# Nanobody variants against a Vibrio cytochrome c

The target was a cytochrome c from Vibrio, a member of a family of heme-bearing electron carriers. The site combined helical surface with neighboring loops and offered a mixture of acidic, small polar and hydrophobic side chains.

Target sequence: MRKFFFSAVLLLLASSSGFAGYKWFTDNQYGEADLAAGQQYFESYCVSCHGDKGHGDGMVTKATNIKPDNIFDELTNPFGTKVELIGTVLEGENGQSGAMPSFKSVLSEKQVNDIFEYIKSIN

Starting nanobody (VHH): EVQLLESGGGLVQPGGSLRLSCAASGFTFSNHIMYWVRQAPGKGPEWVSTILANIPHGYYADSVKGRFTISRDNSKNTLYLQMNSLRAEDTAVYYCAKYNRPFSGNSGDYRGQGTLVTVSS

Predicted structure:
């Protein structure tokens, strides 16, 4: 029993520490963000659904049942990674009958990072 | 200076069709989300439809979905709204709008003067 408890506690600690390091490294891999470009892309692609600050409260929600994610909450979630969120933007999400399309034809990973850093800068 | 000029409104019978146009200038049209709002007499503005920049993807209010189609022609800097199966409740002034930046202090989307659509027997 003490051996299994120690192993379970060690696995949990390693998982938490390892994930935090992985998250920090992968979140910071994109270099210095271009906030002006991020703003332009945000206004071109995101704002009507996600709202002025990326909270998921855009004009589309007033007359449909679409429920866009709060991007800022996702960006500040200690259990998520920026690389996963960037992947969601590039590949799109099917959760509301494809309401969020794929953006990989018009945005790169770096450009999505610029958007995300812009959103963080206005919150 | 951003300018938006709506046209194509008029009087139409229920079940009829109209195509609204919006001529845009003063900004890089192809880089911006564009949308339609309408305002019926005595009511506040109602969002109708949005089209994304450089992606053929549109969103519609549930009240118009399946009857209205938003489109754009970036080579002509023109936004369109095809309205089919019109109903009396579609009677409104229709405005073309360009989304503006979120932190200039206030909302302040650019919109034109509007074009009146009247659906009546």
């Amino acid at each position: 029993m003490r051996k299994f408890f120690f192993s379970a506690v060690l696995l949990l600690l390693a998982s938490s520490s390892g994930f935090a390091g992985y998250k920090w490294f992968t979140d910071n891999q994109y270099g210095e963000a271009d906030l002006a470009a991020g703003q332009q892309y945000f206004e071109s692609y995101c704002v009507s659904c996600h709202g002025d600050k990326g909270h998921g409260d855009g004009m589309v929600t007033k007359a449909t049942n679409i429920k866009p994610d709060n991007i800022f909450d996702e960006l500040t979630n200690p259990f998520g990674t920026k690389v996963e969120l960037i992947g969601t933007v590039l590949e799109g999400e099917n959760g509301q009958s494809g309401a969020m399309p794929s953006f990989k034809s018009v945005l790169s990973e770096k450009q999505v990072n610029d958007i995300f850093e812009y959103i963080k800068s206005i919150n | 200076e951003v300018q938006l000029l709506e046209s194509g409104g008029g009087l139409v019978q229920p079940g009829g069709s109209l195509r609204l146009s919006c001529a845009a200038s003063g900004f890089t049209f192809s880089n911006h989300i564009m949308y339609w709002v309408r305002q019926a007499p005595g009511k506040g503005p109602e969002w109708v439809s949005t089209i994304l920049a450089n992606i053929p993807h549109g969103y519609y209010a549930d009240s118009v979905k399946g009857r209205f189609t938003i489109s754009r022609d970036n080579s002509k800097n023109t936004l369109y709204l095809q309205m089919n199966s019109l109903r009396a409740e579609d009677t409104a002034v229709y405005y073309c709008a360009k989304y503006n930046r979120p932190f200039s202090g206030n909302s302040g989307d650019y919109r034109g003067q509007g074009t009146l659509v009247t659906v009546s027997s």

Numbering runs sequentially along each chain and follows no antibody scheme. All structures were computed, and every effect on binding was a judgment of the predicted interface rather than a measurement.

In the starting model, the binder's CDR1 lay against the target helix around Ser44, CDR2 reached target Tyr45 and the loop bearing Pro101, Phe103 and Val106, and CDR3 met target Glu43, Val47 and Asp52. Trp47 of the binder's framework rested on target Met59, Val60, Ala63 and Thr64. Each variant was made from the best design so far, called the parent sequence, and compared with it.

## 1. Tyr99 to Arg

With Tyr99 changed to Arg in CDR3, the predicted affinity of the binder fell. The tyrosine had lain against target Glu43, Val47 and Asp52 and hydrogen-bonded to Asp52, whereas the variant could not be placed reliably. Arginine might seem a natural partner for those carboxylates, but the site probably favored the packing of a flat ring. Tyr99 stayed.

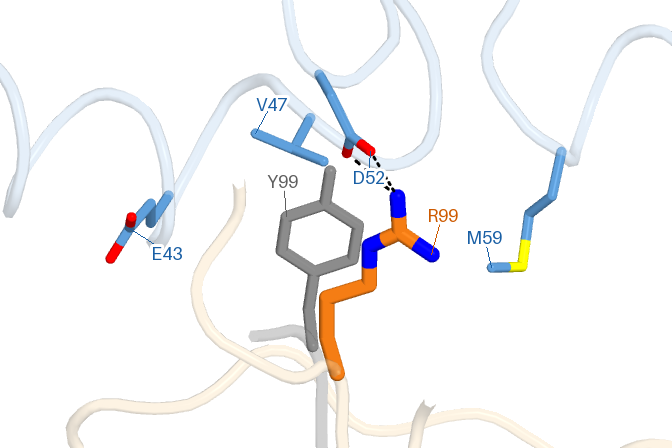
Binder Tyr99 to Arg, with the old side chain in gray, the new one in orange, and target Glu43, Val47, Asp52 and Met59 in blue. Throughout, dashed lines are the polar contacts of just the one model drawn; the description keeps to bonds found in a majority of the models.

## 2. Pro102 to Arg

Changing Pro102 to Arg, also in CDR3, gave a computed gain in affinity. The proline had touched target Asp52, while the arginine found no lasting partner. Elsewhere, binder Asn31 gained a backbone hydrogen bond to target Gln40, and binder Tyr59 met target Val60. Releasing the proline's constraint may have let the binder settle differently, though no direct contact explained the gain. Arg102 was carried forward.

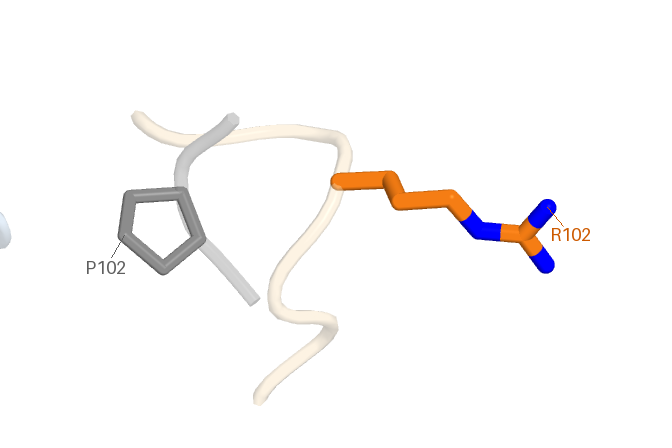
Binder Pro102 to Arg, with the old binder superimposed on the new pose and no target residue near enough to draw.

## 3. Ile33 to Gln

Relative to the parent sequence, Ile33 to Gln in CDR1 strengthened the modeled association. Isoleucine had simply leaned on target Glu43, Ser44, Tyr45 and Ser48. Glutamine packed against target Ser44 and Val47 and formed hydrogen bonds to the backbone of Glu43, Ser44 and Ser48, as well as to the Ser48 side chain.

An amide can both donate and accept hydrogen bonds, which likely suited this polar stretch of helix. Gln33 was kept, even though binder Thr50 lost a hydrogen bond to target Ser48 and binder Tyr59 left target Val60.

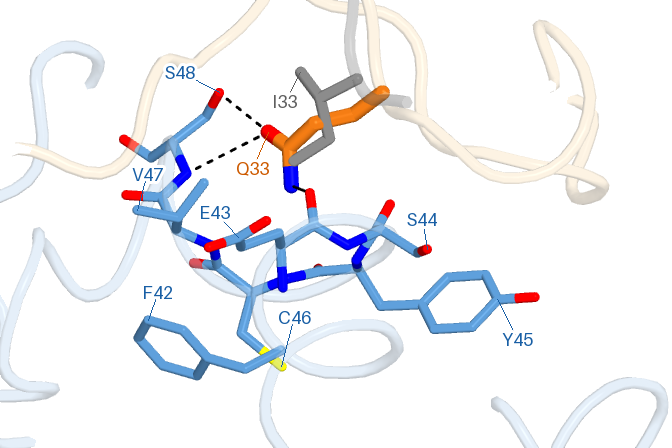
Binder Ile33 to Gln beside target residues Phe42 through Ser48.

## 4. Ala53 to Pro and His57 to Ile

This variant paired Ala53 to Pro with His57 to Ile in CDR2, and in the model it appeared to enhance binding. Proline, which has no backbone NH, gave up alanine's main-chain hydrogen bond with target Ser44 but extended its packing from Ser44 to Tyr45. Ile57 sat on target Pro101, as the histidine had. Binder Asp62 picked up target Thr64, while binder Tyr59 lost target Cys49 and Ile66.

A stiffer loop or a more hydrophobic partner for target Pro101 could have helped, but the contributions could not be separated. Both changes entered the parent sequence.

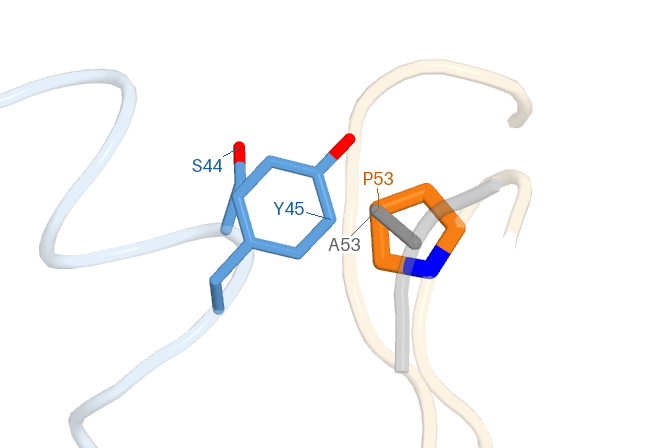
Binder Ala53 to Pro beside target Ser44 and Tyr45.

## 5. Ile55 to Gln

With Ile55 changed to Gln in CDR2, the nanobody was predicted to be a far inferior binder. Isoleucine had nestled among target Tyr45, Phe103 and Val106, while glutamine only grazed Pro101, Ser102, Phe103 and Val106. A polar amide was presumably a poor cover for this hydrophobic patch. Binder Asn106 gained a contact with target Met59, but the variant was set aside.

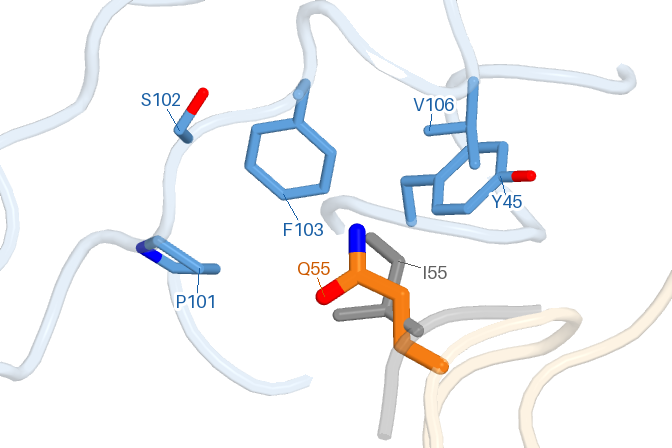
Binder Ile55 to Gln with target Tyr45, Pro101, Ser102, Phe103 and Val106.

## 6. Ile57 to Phe

When Ile57 was changed to Phe in CDR2, the predicted affinity stayed about where it was. Both side chains rested on target Pro101, although binder Ile55 slipped off target Tyr45 in the variant. The larger ring found no additional partner, suggesting that either hydrophobic residue covered the proline adequately. The parent sequence kept Ile57.

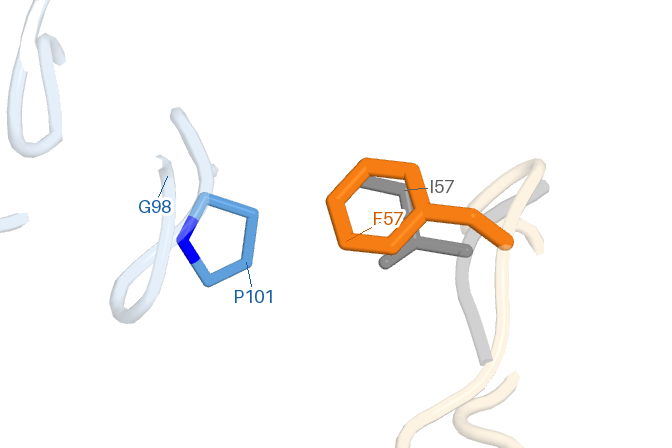
Binder Ile57 to Phe near target Gly98 and Pro101.

## 7. Asp109 to Phe

Asp109 to Phe in CDR3 brought a large computed loss in affinity. The aspartate had made no persistent contact with the target, yet the variant had no dependable binding pose, so the contacts offered no explanation. One possibility was that the aspartate helped maintain the shape of CDR3. It was retained.

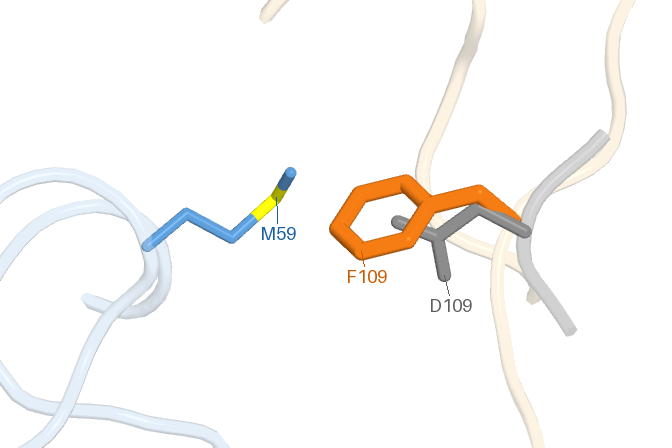
Binder Asp109 to Phe, shown with target Met59.

## 8. Ile55 to Ser

Compared with the parent sequence, Ile55 to Ser in CDR2 greatly weakened the predicted association. Serine kept none of isoleucine's contacts with target Tyr45, Phe103 and Val106, and new packing and hydrogen bonding between binder Ser104 and target Asp52 did not compensate. A short polar residue had now fared poorly, like the longer glutamine, pointing to a need for nonpolar bulk. Ile55 remained.

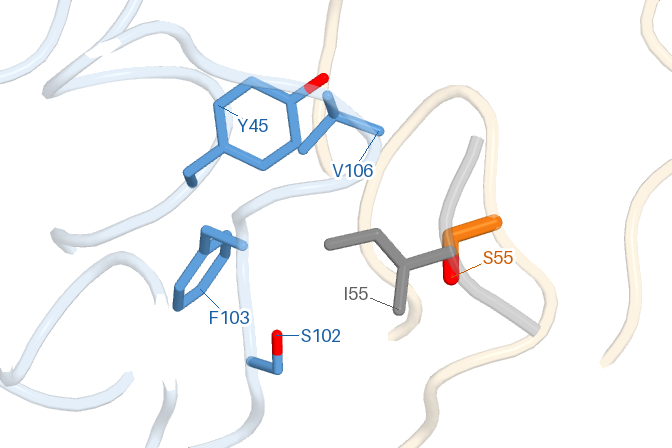
Binder Ile55 to Ser with target Tyr45, Ser102, Phe103 and Val106.

## 9. Tyr99 to Arg in the updated parent sequence

Tyr99 to Arg was modeled again, now alongside Gln33, Pro53, Ile57 and Arg102, and it appeared to impair binding severely. The tyrosine had still been packed against target Glu43, Val47 and Asp52, with its hydrogen bond to Asp52, and the variant again lacked a trustworthy pose. The intervening changes had apparently not made this CDR3 ring dispensable, and it was kept.

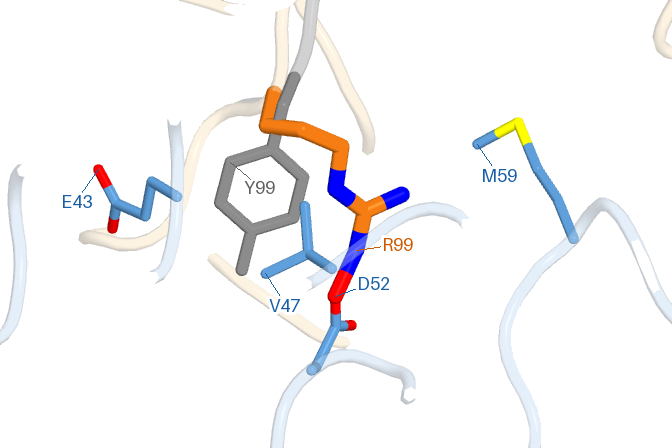
Binder Tyr99 to Arg with target Glu43, Val47, Asp52 and Met59.

## 10. Gln33 to Thr

With Gln33 to Thr installed in CDR1, the nanobody was expected to be a much poorer binder. Glutamine had hydrogen-bonded to target Ser48 and to the backbone of Glu43 and Ser44, whereas threonine bonded only to the Ser44 backbone. Binder Thr50 also lost its packing on target Ser48, as did binder Asp62 on target Thr64. Polarity alone seemed insufficient, probably because threonine was too short to span the helical turn. The change was dropped.

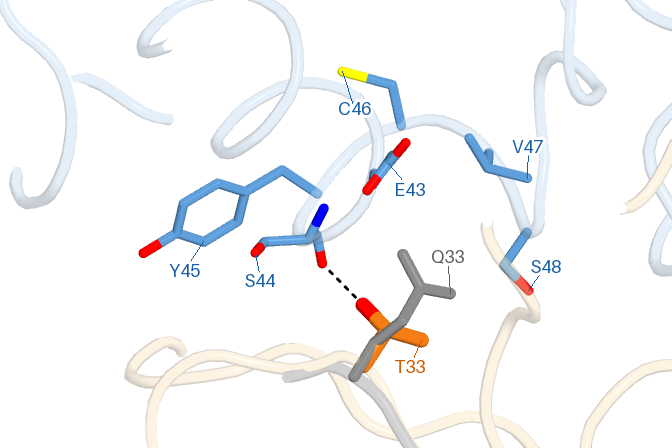
Binder Gln33 to Thr beside target residues Glu43 through Ser48.

## 11. Asn54 to Ile and Arg101 to Leu

With Asn54 to Ile in CDR2 and Arg101 to Leu in CDR3, the predicted affinity fell sharply. Asn54 had only brushed target Tyr45 and Val106, and isoleucine settled against Val106. Arg101 had contacted target Gln39 and formed a salt bridge with Glu43. Leucine instead made a backbone hydrogen bond to target Gln39 and lay against Phe42, Glu43, Val47 and Asp52.

Binder Lys98 took up a salt bridge with target Glu43 and binder Gln33 added a main-chain bond with target Ser44, while binder Ile55 and Asp62 lost their packing on target Tyr45 and Thr64, respectively. Placing leucine against carboxylates may have been costly, but neither change was tested alone. Neither was kept.

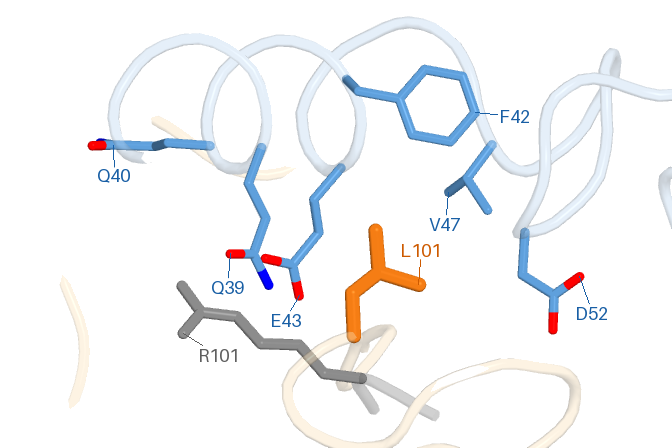
Binder Arg101 to Leu with target Gln39, Gln40, Phe42, Glu43, Val47 and Asp52.

## 12. Gly58 to Ser

Gly58 to Ser in CDR2 produced a gain in computed affinity. Neither residue engaged the target steadily, so the effect was probably indirect, perhaps through a less flexible backbone. Nearby, binder Pro53 gained a backbone hydrogen bond to target Tyr45 and binder Tyr59 returned to target Cys49, although binder Ile55 lost touch with target Tyr45. Ser58 joined the parent sequence.

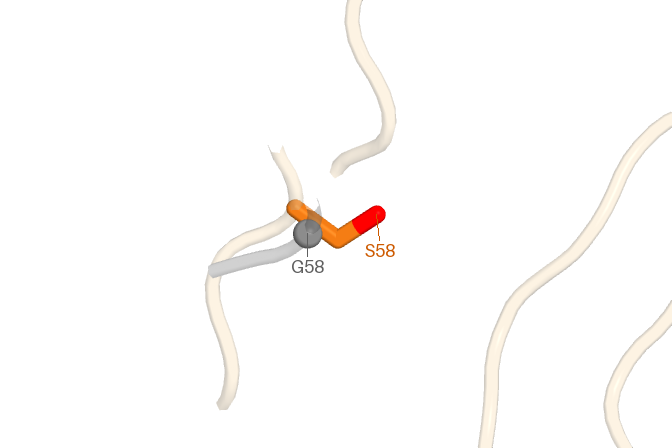
Binder Gly58 to Ser, with no target residue close enough to be shown.

## 13. Tyr59 to Ile

Relative to the parent sequence, Tyr59 to Ile in CDR2 did not appreciably alter the modeled association. The tyrosine had rested on target Cys49, and the isoleucine rested on target Val60. This looked like an even trade of nonpolar contacts, and Tyr59 was left in place.

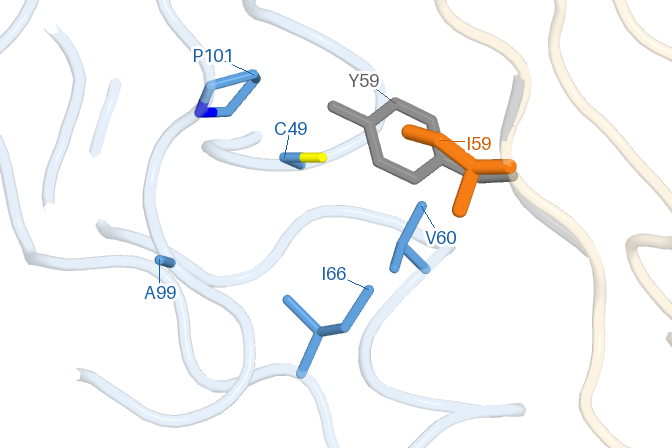
Binder Tyr59 to Ile with target Cys49, Val60, Ile66, Ala99 and Pro101.

## 14. Gln33 to Ile

Here Gln33 to Ile restored the starting CDR1 residue, and in the model it appeared to impair binding greatly. Isoleucine touched only target Ser44, and its side chain could not replace glutamine's hydrogen bonds to Glu43, Ser44 and Ser48. The bond between binder Pro53 and target Tyr45 also disappeared. This reinforced the inference that the helix favored a long, polar partner, and Gln33 stayed.

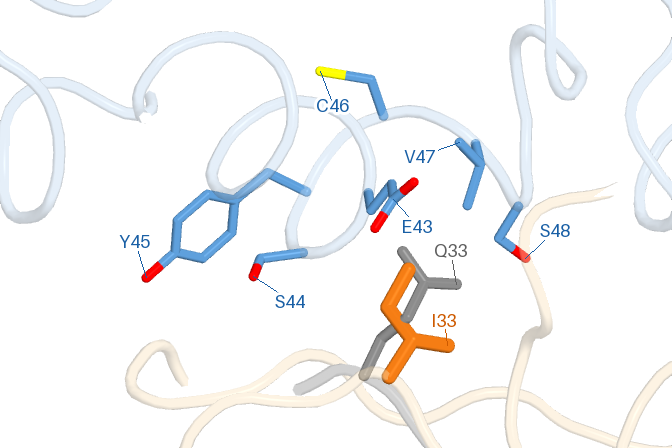
Binder Gln33 to Ile beside target residues Glu43 through Ser48.

## 15. Ile55 to Phe

With Ile55 to Phe installed in CDR2, the nanobody was predicted to be an inferior binder. The ring kept isoleucine's contacts with target Phe103 and Val106 and added Pro101. Binder Tyr59 gained packing and a hydrogen bond at target Ala99, and binder Tyr99 bonded to target Asp52, but binder Pro53 lost its bond to target Tyr45.

The penalty was milder than with glutamine or serine, suggesting that the nonpolar character suited the patch while the bulkier shape disturbed the loop. Ile55 was retained.

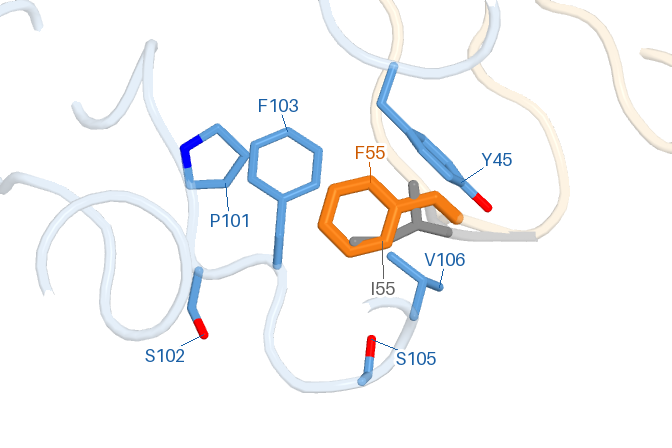
Binder Ile55 to Phe with target Tyr45, Pro101, Ser102, Phe103, Ser105 and Val106.

## The best design and what the target favored

The best design was variant 12, which carried Ile33 to Gln, Ala53 to Pro, His57 to Ile, Gly58 to Ser and Pro102 to Arg. Its predicted binding was far better than that of the start, and its interface was modeled with confidence.

Final sequence: EVQLLESGGGLVQPGGSLRLSCAASGFTFSNHQMYWVRQAPGKGPEWVSTILPNIPISYYADSVKGRFTISRDNSKNTLYLQMNSLRAEDTAVYYCAKYNRRFSGNSGDYRGQGTLVTVSS

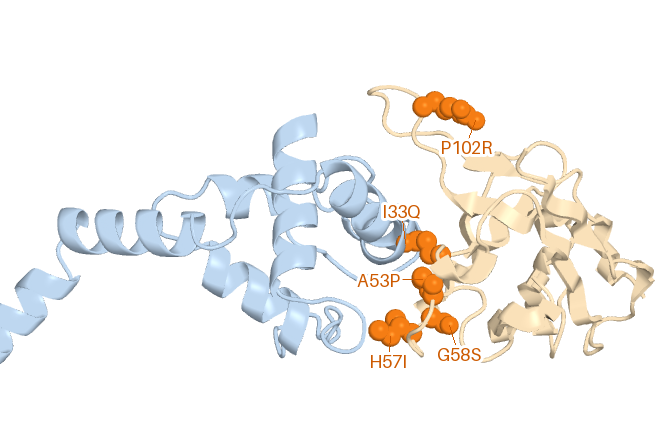
The whole final complex, with the target in pale blue, the binder in pale orange and the side chains that differ from the start as orange spheres.

Among the binder positions varied, 33, 55 and 99 most clearly carried the interface. The predictions favored a long hydrogen-bonding amide, Gln33, against target Glu43, Ser44 and Ser48; a branched aliphatic residue, Ile55, on target Phe103 and Val106; and an aromatic ring, Tyr99, across target Glu43, Val47 and Asp52. Binder Tyr35 and Trp47 covered the region around target Met59 but were never varied.

Around this core, the predictions favored Pro53 and Ile57 as a pair in the binder, along with Ser58 and Arg102, which made no steady contact. They tolerated either Ile or Phe at position 57 and either Tyr or Ile at 59. They argued against Ile or Thr at 33, polar residues or a bulky ring at 55, Arg at 99, Phe at 109, and the combination of Ile54 with Leu101.